Scientist: The target is the bacterial phenylacetate-CoA oxygenase subunit PaaJ: MTPEEKIWQLLEEVSDPEIPVLSILDLGVLRQVQVREDGKVQVTITPTYSGCPAMNTIATDVKLKLLSEGYKDVAVDLQLSPAWTTDWLTLEGKRKLEAYGIAPPVEPDGDIHALFGRDPVVRCPLCQSKSTRLVSQFGSTSCKAHYQCQDCLEPFDYFKCLK

The starting binder is a nanobody: DVQLVESGGGLVQPGGSLRLSCAASGFKFYIYTMGWFRQAPGKEREFIGAIQYDGGNTYYAVSEKGRFTISRDNSKNTLYLQMNSLRPEDTAVYYCAALLDHNADPSDASNYDYWGQGTLVTVSS

Computed backbone of the complex, before any changes:
């Protein structure tokens, strides 16, 4: 096991503070780990959107986790380019979101929704109905939107992809 | 020791299909992006495609999209390449490779940390 592999495994315990069910690996937020010959650790993370206030918390949590494991010189770099994309969200990340009652992000694939500014068709994570409506652009956090299923009547949040 | 062992190569007729496997050991397979490459005699190593570390997304060279399918089974530490509609031009040694750095371009062979020894695929009438 390389030093970088060990750090990747340790960082599985670091979660998004706005969506605590998701690790930074599940989100595709953790991009790179390097351990230098002098023992310095560099960790690169990318936020799901620019200006996300949770990224300072994630950076701190990464650093604290590694310090608690005995690493002495840790730098966490915030990388804004390339921007986070839904392609980086893992299968496990999507599964965890749905199990937690949060609809995972859908790619705007250049369809009529993107052209006319319409919201994406969001499937209810509880009953799988496509008959859902946007209630608010702001759910429990700024990274989520609030929806209601028209079939099962349950409210749920949708995880937004904000570029 | 790290090992990547390709299997499933052999002789196949044009239009046929073949499934390659890559068995991994000695590293934490489930955190690595996995790639497939090939090298025909006298040619440079060519990128075929890659798959995200938990199988969530796949990337293909434009020329191979639609004929080849990459999959992985992290419970078995195994990477797969399903090749359909094979042509004589697909004759090559096929390699699997592992890449830890998720910022690195998976189409660039120089970014990969570990390589298999390859399995020969021959497409001939």
């Amino acid at each position: 096991m390389t030093p970088e592999e060990k750090i990747w495994q340790l960082l599985e315990e670091v979660s998004d503070p706005e969506i605590p069910v998701l690790s930074i690996l599940d989100l595709g937020v953790l991009r790179q780990v390097q351990v230098r010959e002098d023992g310095k650790v560099q960790v690169t993370i990318t936020p799901t959107y620019s200006g996300c206030p949770a990224m300072n918390t994630i950076a701190t949590d990464v650093k604290l986790k590694l310090l608690s494991e005995g690493y002495k010189d840790v730098a966490v770099d915030l990388q804004l380019s390339p921007a986070w994309t839904t392609d980086w969200l893992t299968l496990e990340g999507k599964r965890k979101l749905e199990a937690y009652g949060i609809a995972p992000p859908v790619e705007p694939d250049g369809d009529i929704h993107a052209l006319f500014g319409r919201d994406p068709v969001v499937r209810c994570p509880l009953c799988q109905s496509k008959s859902t409506r946007l209630v608010s652009q702001f759910g429990s956090t700024s990274c989520k939107a609030h929806y209601q299923c028209q079939d099962c009547l349950e409210p749920f949040d949708y995880f937004k992809c904000l570029k | 020791d790290v090992q990547l062992v390709e299997s499933g190569g052999g002789l196949v007729q044009p239009g046929g299909s073949l499934r390659l496997s890559c068995a991994a050991s000695g590293f934490k397979f489930y955190i690595y992006t996995m790639g497939w490459f090939r090298q025909a005699p006298g040619k440079e190593r060519e990128f075929i495609g890659a798959i995200q570390y938990d199988g969530g997304n796949t990337y293909y060279a434009v020329s191979e999209k639609g004929r080849f399918t990459i999959s992985r089974d992290n419970s078995k530490n195994t990477l797969y390449l399903q090749m359909n509609s094979l042509r004589p031009e697909d004759t090559a040694v096929y390699y699997c490779a592992a890449l830890l750095d998720h910022n690195a371009d998976p189409s660039d062979a120089s970014n990969y940390d570990y390589w298999g020894q390859g399995t020969l695929v021959t497409v001939s009438s």

Where do they meet?

Colleague: With each chain numbered sequentially, not by an antibody scheme, the binder's CDR1 loop lies against the target helix bearing Glu5, Trp8 and Glu12. CDR2 meets the region around target Asp87 and Thr90, while CDR3 reaches Trp8 and the strand residues Arg31, Gln32 and Gln79. All structures and outcomes here are computed predictions, untested by experiment.

Scientist: Binder Asp101, in CDR3, rests against target Gln32 and hydrogen-bonds to it. With leucine in place of Asp101, would binding suffer?

Colleague: Yes, predicted binding suffers badly, and no reliable pose emerges. Leucine's side chain cannot hydrogen-bond, which probably matters beside a polar glutamine.

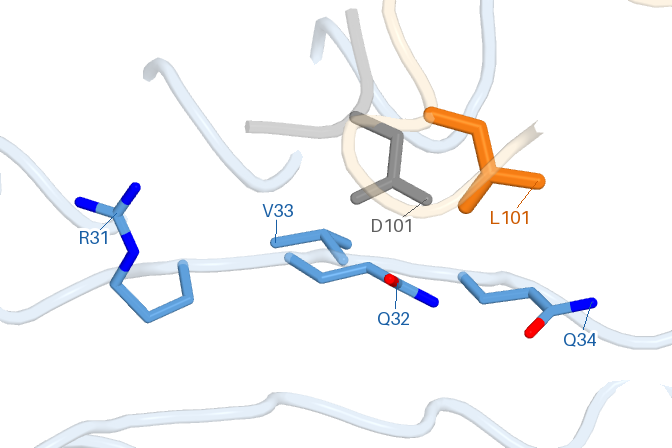
Leucine in place of Asp101 near target Arg31 and Gln32, with the old side chain gray, the new one orange and target residues blue. Throughout, dashed lines are the polar contacts of just the one model drawn; the description keeps to bonds found in a majority of the models.

Scientist: Binder Asn57, in CDR2, touches target Asp87, and Asn103, in CDR3, hydrogen-bonds to target Gln79. Would glutamate in place of Asn57, with alanine in place of Asn103, be a gain or a loss?

Colleague: A predicted loss, with the binder's placement uncertain. Glutamate may repel Asp87, and alanine gives up a polar side chain, but this step cannot separate the effects.

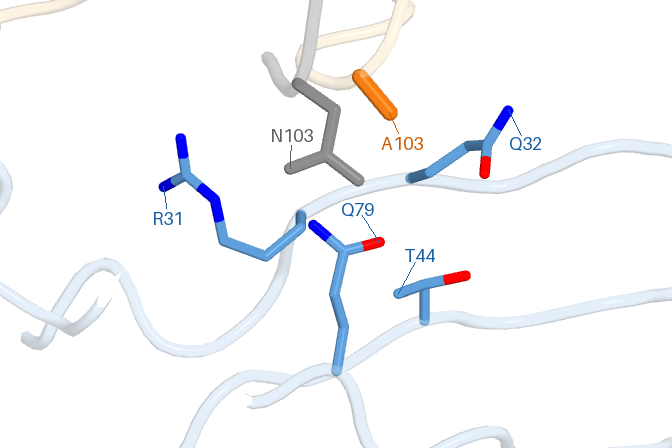
Alanine in place of Asn103, near target Arg31 and Gln79.

Scientist: Binder Ile31, in CDR1, lies against target Glu5 and Trp8. Predict the consequence of leucine in place of Ile31.

Colleague: Probably stronger engagement, and this becomes the baseline, the design to beat. Leucine contacts Trp8 and lets go of Glu5. Its different branching may suit the indole ring here, though the contacts hardly explain the gain.

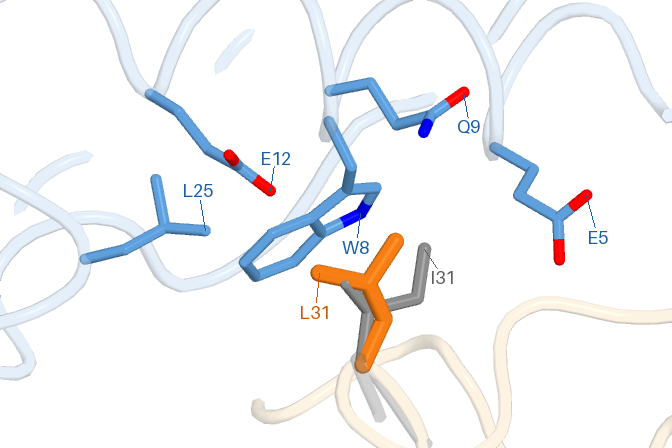
Leucine in place of Ile31, near target Glu5 and Trp8.

Scientist: If that contact with target Trp8 were left to asparagine, in place of Leu31, would binding suffer?

Colleague: Yes, severely, in a prediction that yields no dependable pose. A polar amide is probably a poor substitute for hydrocarbon against that ring. Leucine stays.

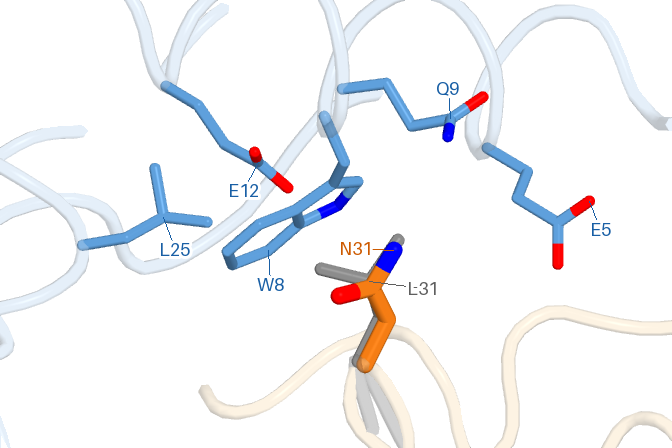
Asparagine in place of Leu31, overlaid on the earlier pose near target Trp8.

Scientist: Binder Asn57 now only grazes target Asp87, while Asn103 hydrogen-bonds to target Gln79 and, backbone to backbone, Arg31. Would arginine in place of Asn57, plus serine in place of Asn103, be a gain or a loss?

Colleague: A loss, as modelled. Arginine forms a salt bridge with Asp87, but serine scarcely reaches the target, and binder Leu100 loses contact with target Glu5. The weakened CDR3 contacts may outweigh the new charge pair.

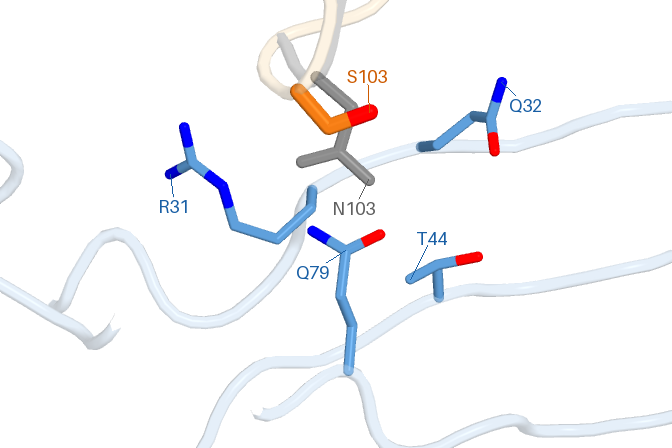
Serine in place of Asn103, near target Arg31, Gln32 and Gln79.

Scientist: Binder His102, in CDR3, nestles against target Trp8 and Arg31, and its backbone hydrogen-bonds with Arg31. What do you predict for tyrosine in place of His102?

Colleague: Probably much weaker engagement, without a trustworthy pose. The larger ring may fit less easily where the backbone lies so close to the target.

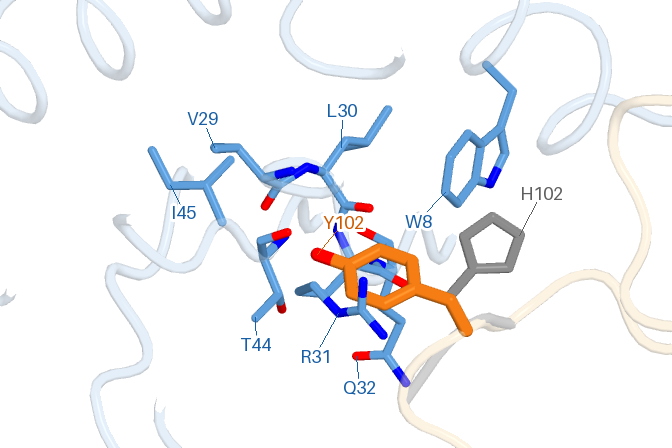
Tyrosine in place of His102, overlaid on the earlier pose near target Trp8 and Arg31.

Scientist: With glycine in place of His102, beside the same target residues, would binding suffer?

Colleague: Yes, predicted binding falls sharply, and the pose is unresolved. Glycine can still make backbone hydrogen bonds, so the missing ring or the added flexibility is the likelier cause.

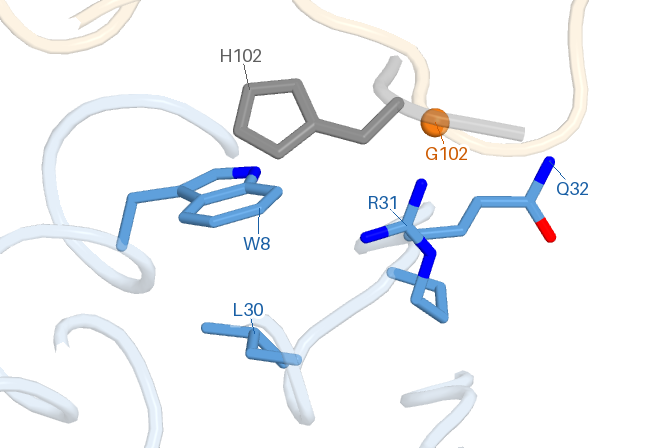
Glycine in place of His102, overlaid on the earlier pose near target Trp8 and Arg31.

Scientist: Binder Asp101 still touches and hydrogen-bonds to target Gln32. Would histidine in place of Asp101 be a gain or a loss?

Colleague: A computed loss, although histidine keeps those interactions. Binder Leu31 picks up target Glu5, but binder Lys28, Tyr30 and Leu100 lose their packing against target Gln9, Glu12 and Glu5, respectively. The bulkier residue may shift how the binder sits.

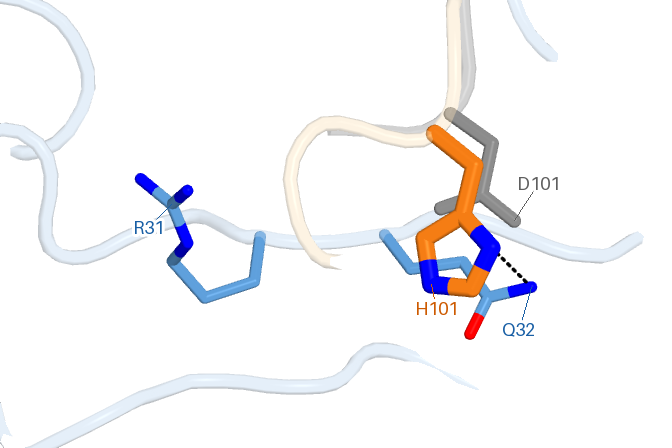
Histidine in place of Asp101, near target Arg31 and Gln32.

Scientist: Predict the consequence of tyrosine in place of Asn103, which bonds to target Gln79 and the Arg31 backbone.

Colleague: Probably weaker engagement. Tyrosine retains the backbone bond and leans on target Arg31 and Pro82, but the Gln79 bond disappears. The added packing apparently fails to compensate.

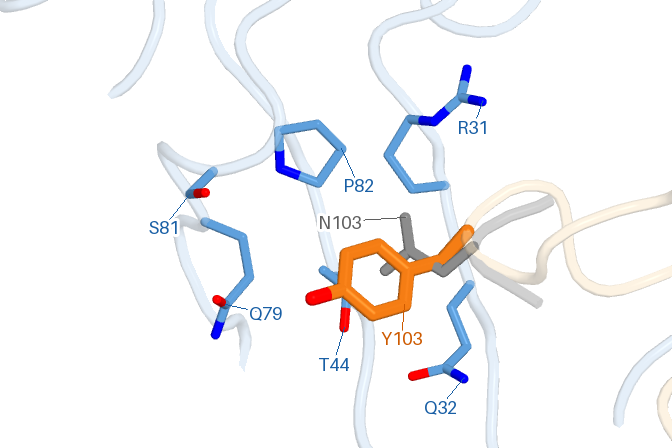
Tyrosine in place of Asn103, near target Arg31, Gln79 and Pro82.

Scientist: Binder Lys28, in CDR1, touches target Glu5 and Gln9, its backbone bonding to Glu5, and Asp101 bonds to target Gln32. With leucine in place of Lys28 and asparagine in place of Asp101, would binding suffer?

Colleague: No, predicted binding actually improves, and both mutations join the baseline. Leu28 keeps the Glu5 interactions and reaches target Met1, while Asn101 touches Gln32 without the hydrogen bond. Binder Leu100 loses target Glu5, and Asn103 loses its backbone bond to target Arg31. Hydrophobic contact with methionine could help, but neither mutation can be credited alone.

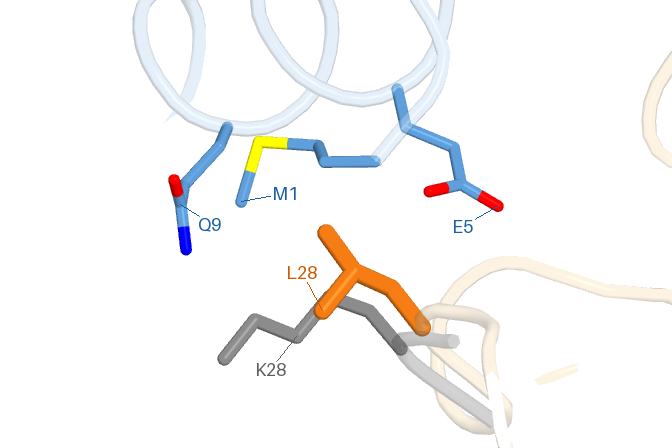
Leucine in place of Lys28, near target Met1, Glu5 and Gln9.

Scientist: Would phenylalanine in place of Leu28, against target Met1 and Glu5, be a gain or a loss?

Colleague: A predicted loss. Phenylalanine preserves those contacts and adds target Gln9, which also gains a hydrogen bond from binder Tyr30. The contacts don't explain the decline, and more of them need not mean a better fit.

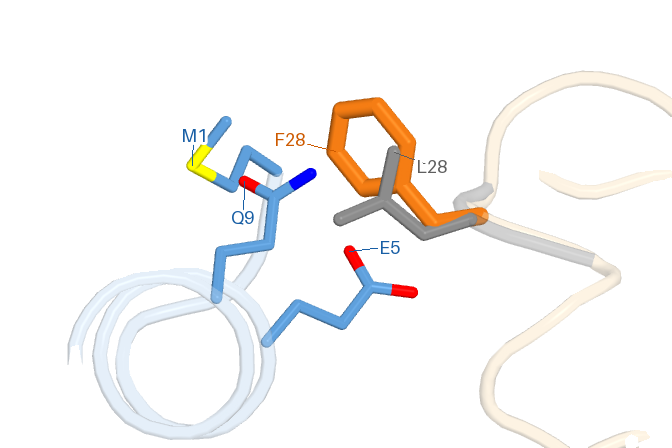
Phenylalanine in place of Leu28, near target Met1, Glu5 and Gln9.

Scientist: Binder Tyr32, in CDR1, lies along target Glu5 and hydrogen-bonds to it. What should follow from threonine in place of Tyr32?

Colleague: Probably far weaker engagement, with no convincing pose. Threonine also has a hydroxyl, but is likely too short to bring it to the glutamate or replace the ring's surface.

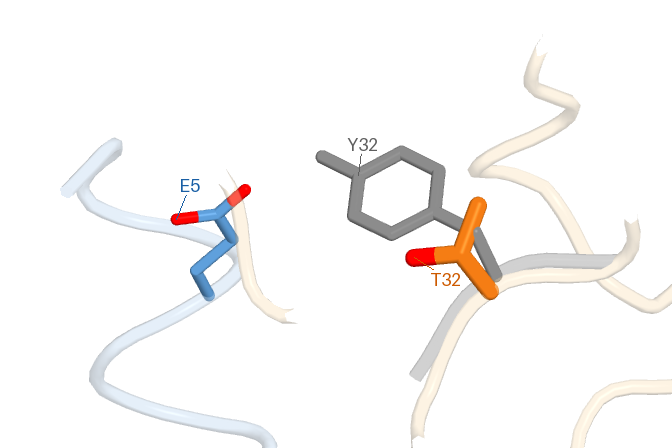
Threonine in place of Tyr32, overlaid on the earlier pose near target Glu5.

Scientist: Binder Asn57 now bonds to the backbone of target Asp87, and Leu100, in CDR3, rests on target Trp8. With histidine in place of Asn57 and arginine in place of Leu100, would binding suffer?

Colleague: Yes, heavily, by prediction. Histidine touches and hydrogen-bonds to Asp87, but arginine leaves Trp8 and merely brushes target Thr2, Glu4, Arg31 and Val33. Losing hydrophobic cover on Trp8 is a plausible cause, though the paired mutation leaves that open.

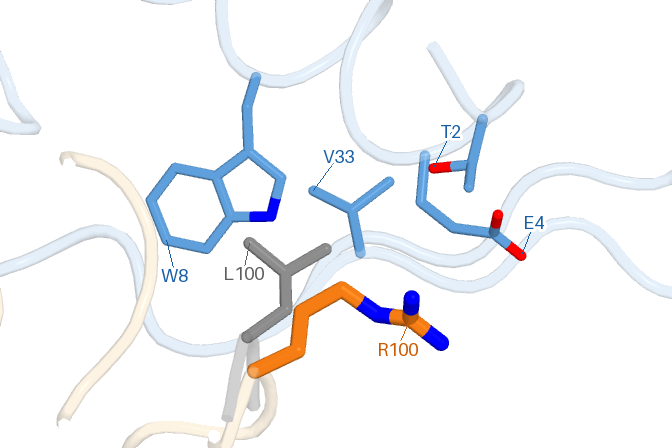
Arginine in place of Leu100, near target Glu4 and Trp8.

Scientist: Binder Phe27, in CDR1, only skims target Glu5. Predict the consequence of leucine in place of Phe27.

Colleague: Probably stronger engagement, so Leu27 enters the baseline. It too only skims Glu5, and binder Tyr53 loses a hydrogen bond to the backbone of target Leu25. These contacts don't account for the gain; an effect on the loop's shape is one guess.

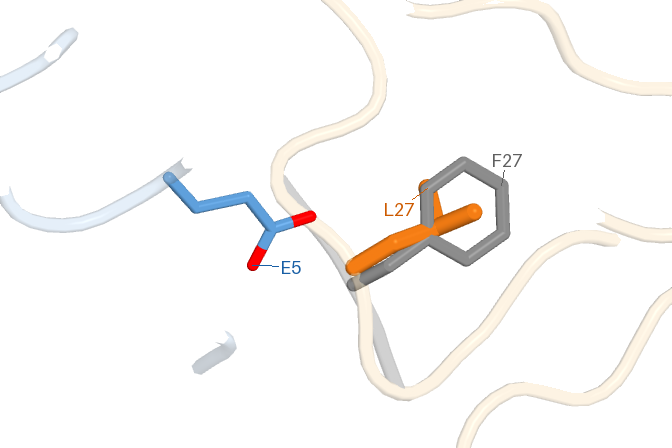
Leucine in place of Phe27, near target Glu5.

Scientist: Binder Leu100 and His102 both touch target Trp8, and His102 also holds target Arg31. Would threonine in place of Leu100, with tryptophan in place of His102, be a gain or a loss?

Colleague: A large predicted loss, leaving the pose in doubt. Threonine offers less hydrophobic surface and tryptophan may crowd the site; either could be responsible.

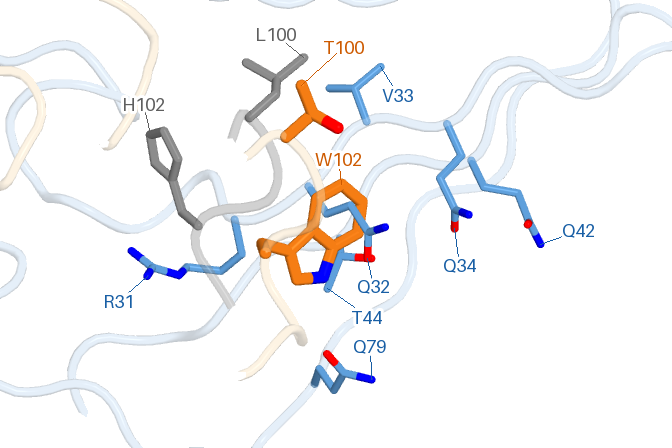
Threonine in place of Leu100 and tryptophan in place of His102, overlaid on the earlier pose near target Arg31 and Gln32.

Scientist: On the present baseline, His102 still meets target Trp8 and Arg31. What do you expect from tyrosine in place of His102 now?

Colleague: Probably weaker engagement, though less drastically than before. Tyrosine reproduces histidine's contacts, and binder Tyr53 regains its bond to target Leu25. However, binder Gln52 loses its hydrogen bond, and Asn57 its packing, at target Asp87. Accommodating the larger ring may disturb CDR2.

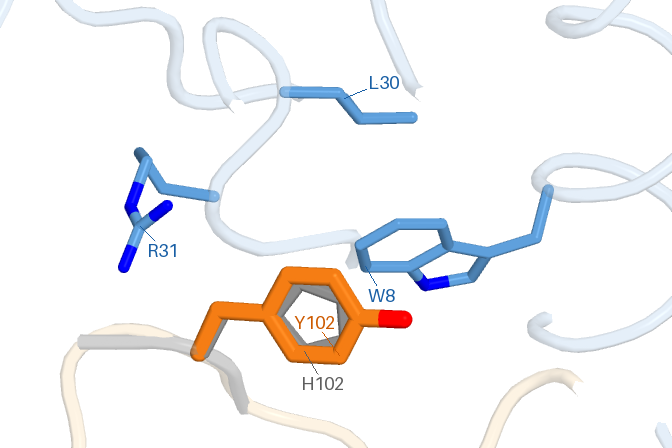
Tyrosine in place of His102, near target Trp8, Leu30 and Arg31.

Scientist: Binder Leu31 now touches target Glu5 and Trp8. With isoleucine back in place of Leu31, would binding suffer?

Colleague: No, predicted binding holds about steady, and the baseline keeps leucine. Isoleucine makes the same contacts, while binder Tyr53 and Asp54 gain hydrogen bonds to target Arg31 and the Glu92 backbone, respectively. Leucine's earlier advantage seems to depend on the surrounding sequence.

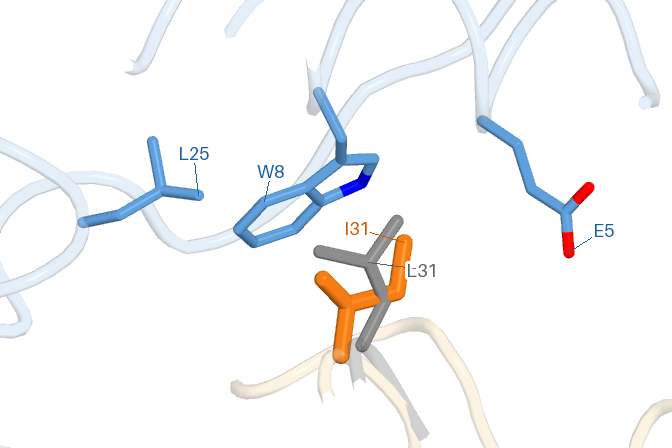
Isoleucine in place of Leu31, near target Glu5, Trp8 and Leu25.

Scientist: Which design is best overall?

Colleague: The one carrying Leu27, Leu28, Leu31 and Asn101, which has a confidently modelled interface and is predicted to be far better than the start: DVQLVESGGGLVQPGGSLRLSCAASGLLFYLYTMGWFRQAPGKEREFIGAIQYDGGNTYYAVSEKGRFTISRDNSKNTLYLQMNSLRPEDTAVYYCAALLNHNADPSDASNYDYWGQGTLVTVSS

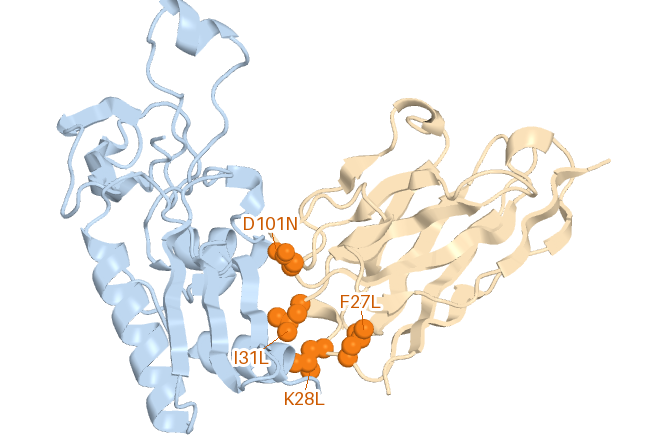
The whole final complex, with the target pale blue, the binder pale orange and side chains that differ from the start as orange spheres.

Scientist: So what does this target want from a binder?

Colleague: The predictions favor covering target Trp8 with leucine or isoleucine at binder position 31, leucine at 100 and histidine at 102, whose backbone also pairs with target Arg31. Along the helix, the favored design has binder Tyr32 and Tyr30 hydrogen-bonding to target Glu5 and Glu12. Its CDR2 stays unchanged, against target residues 87 to 91.

They also favor compact polar side chains at binder positions 101 and 103, facing the target's strands. Leucine helps at 27 for unclear reasons, and Leu28 with Asn101 helps as a pair. Position 57 never changes alone, so its preference is unsettled.

The predictions argue against a polar amide at 31, a short side chain at 32, phenylalanine at 28, leucine or histidine at 101, tyrosine at 103, and either removing or enlarging the ring at 102.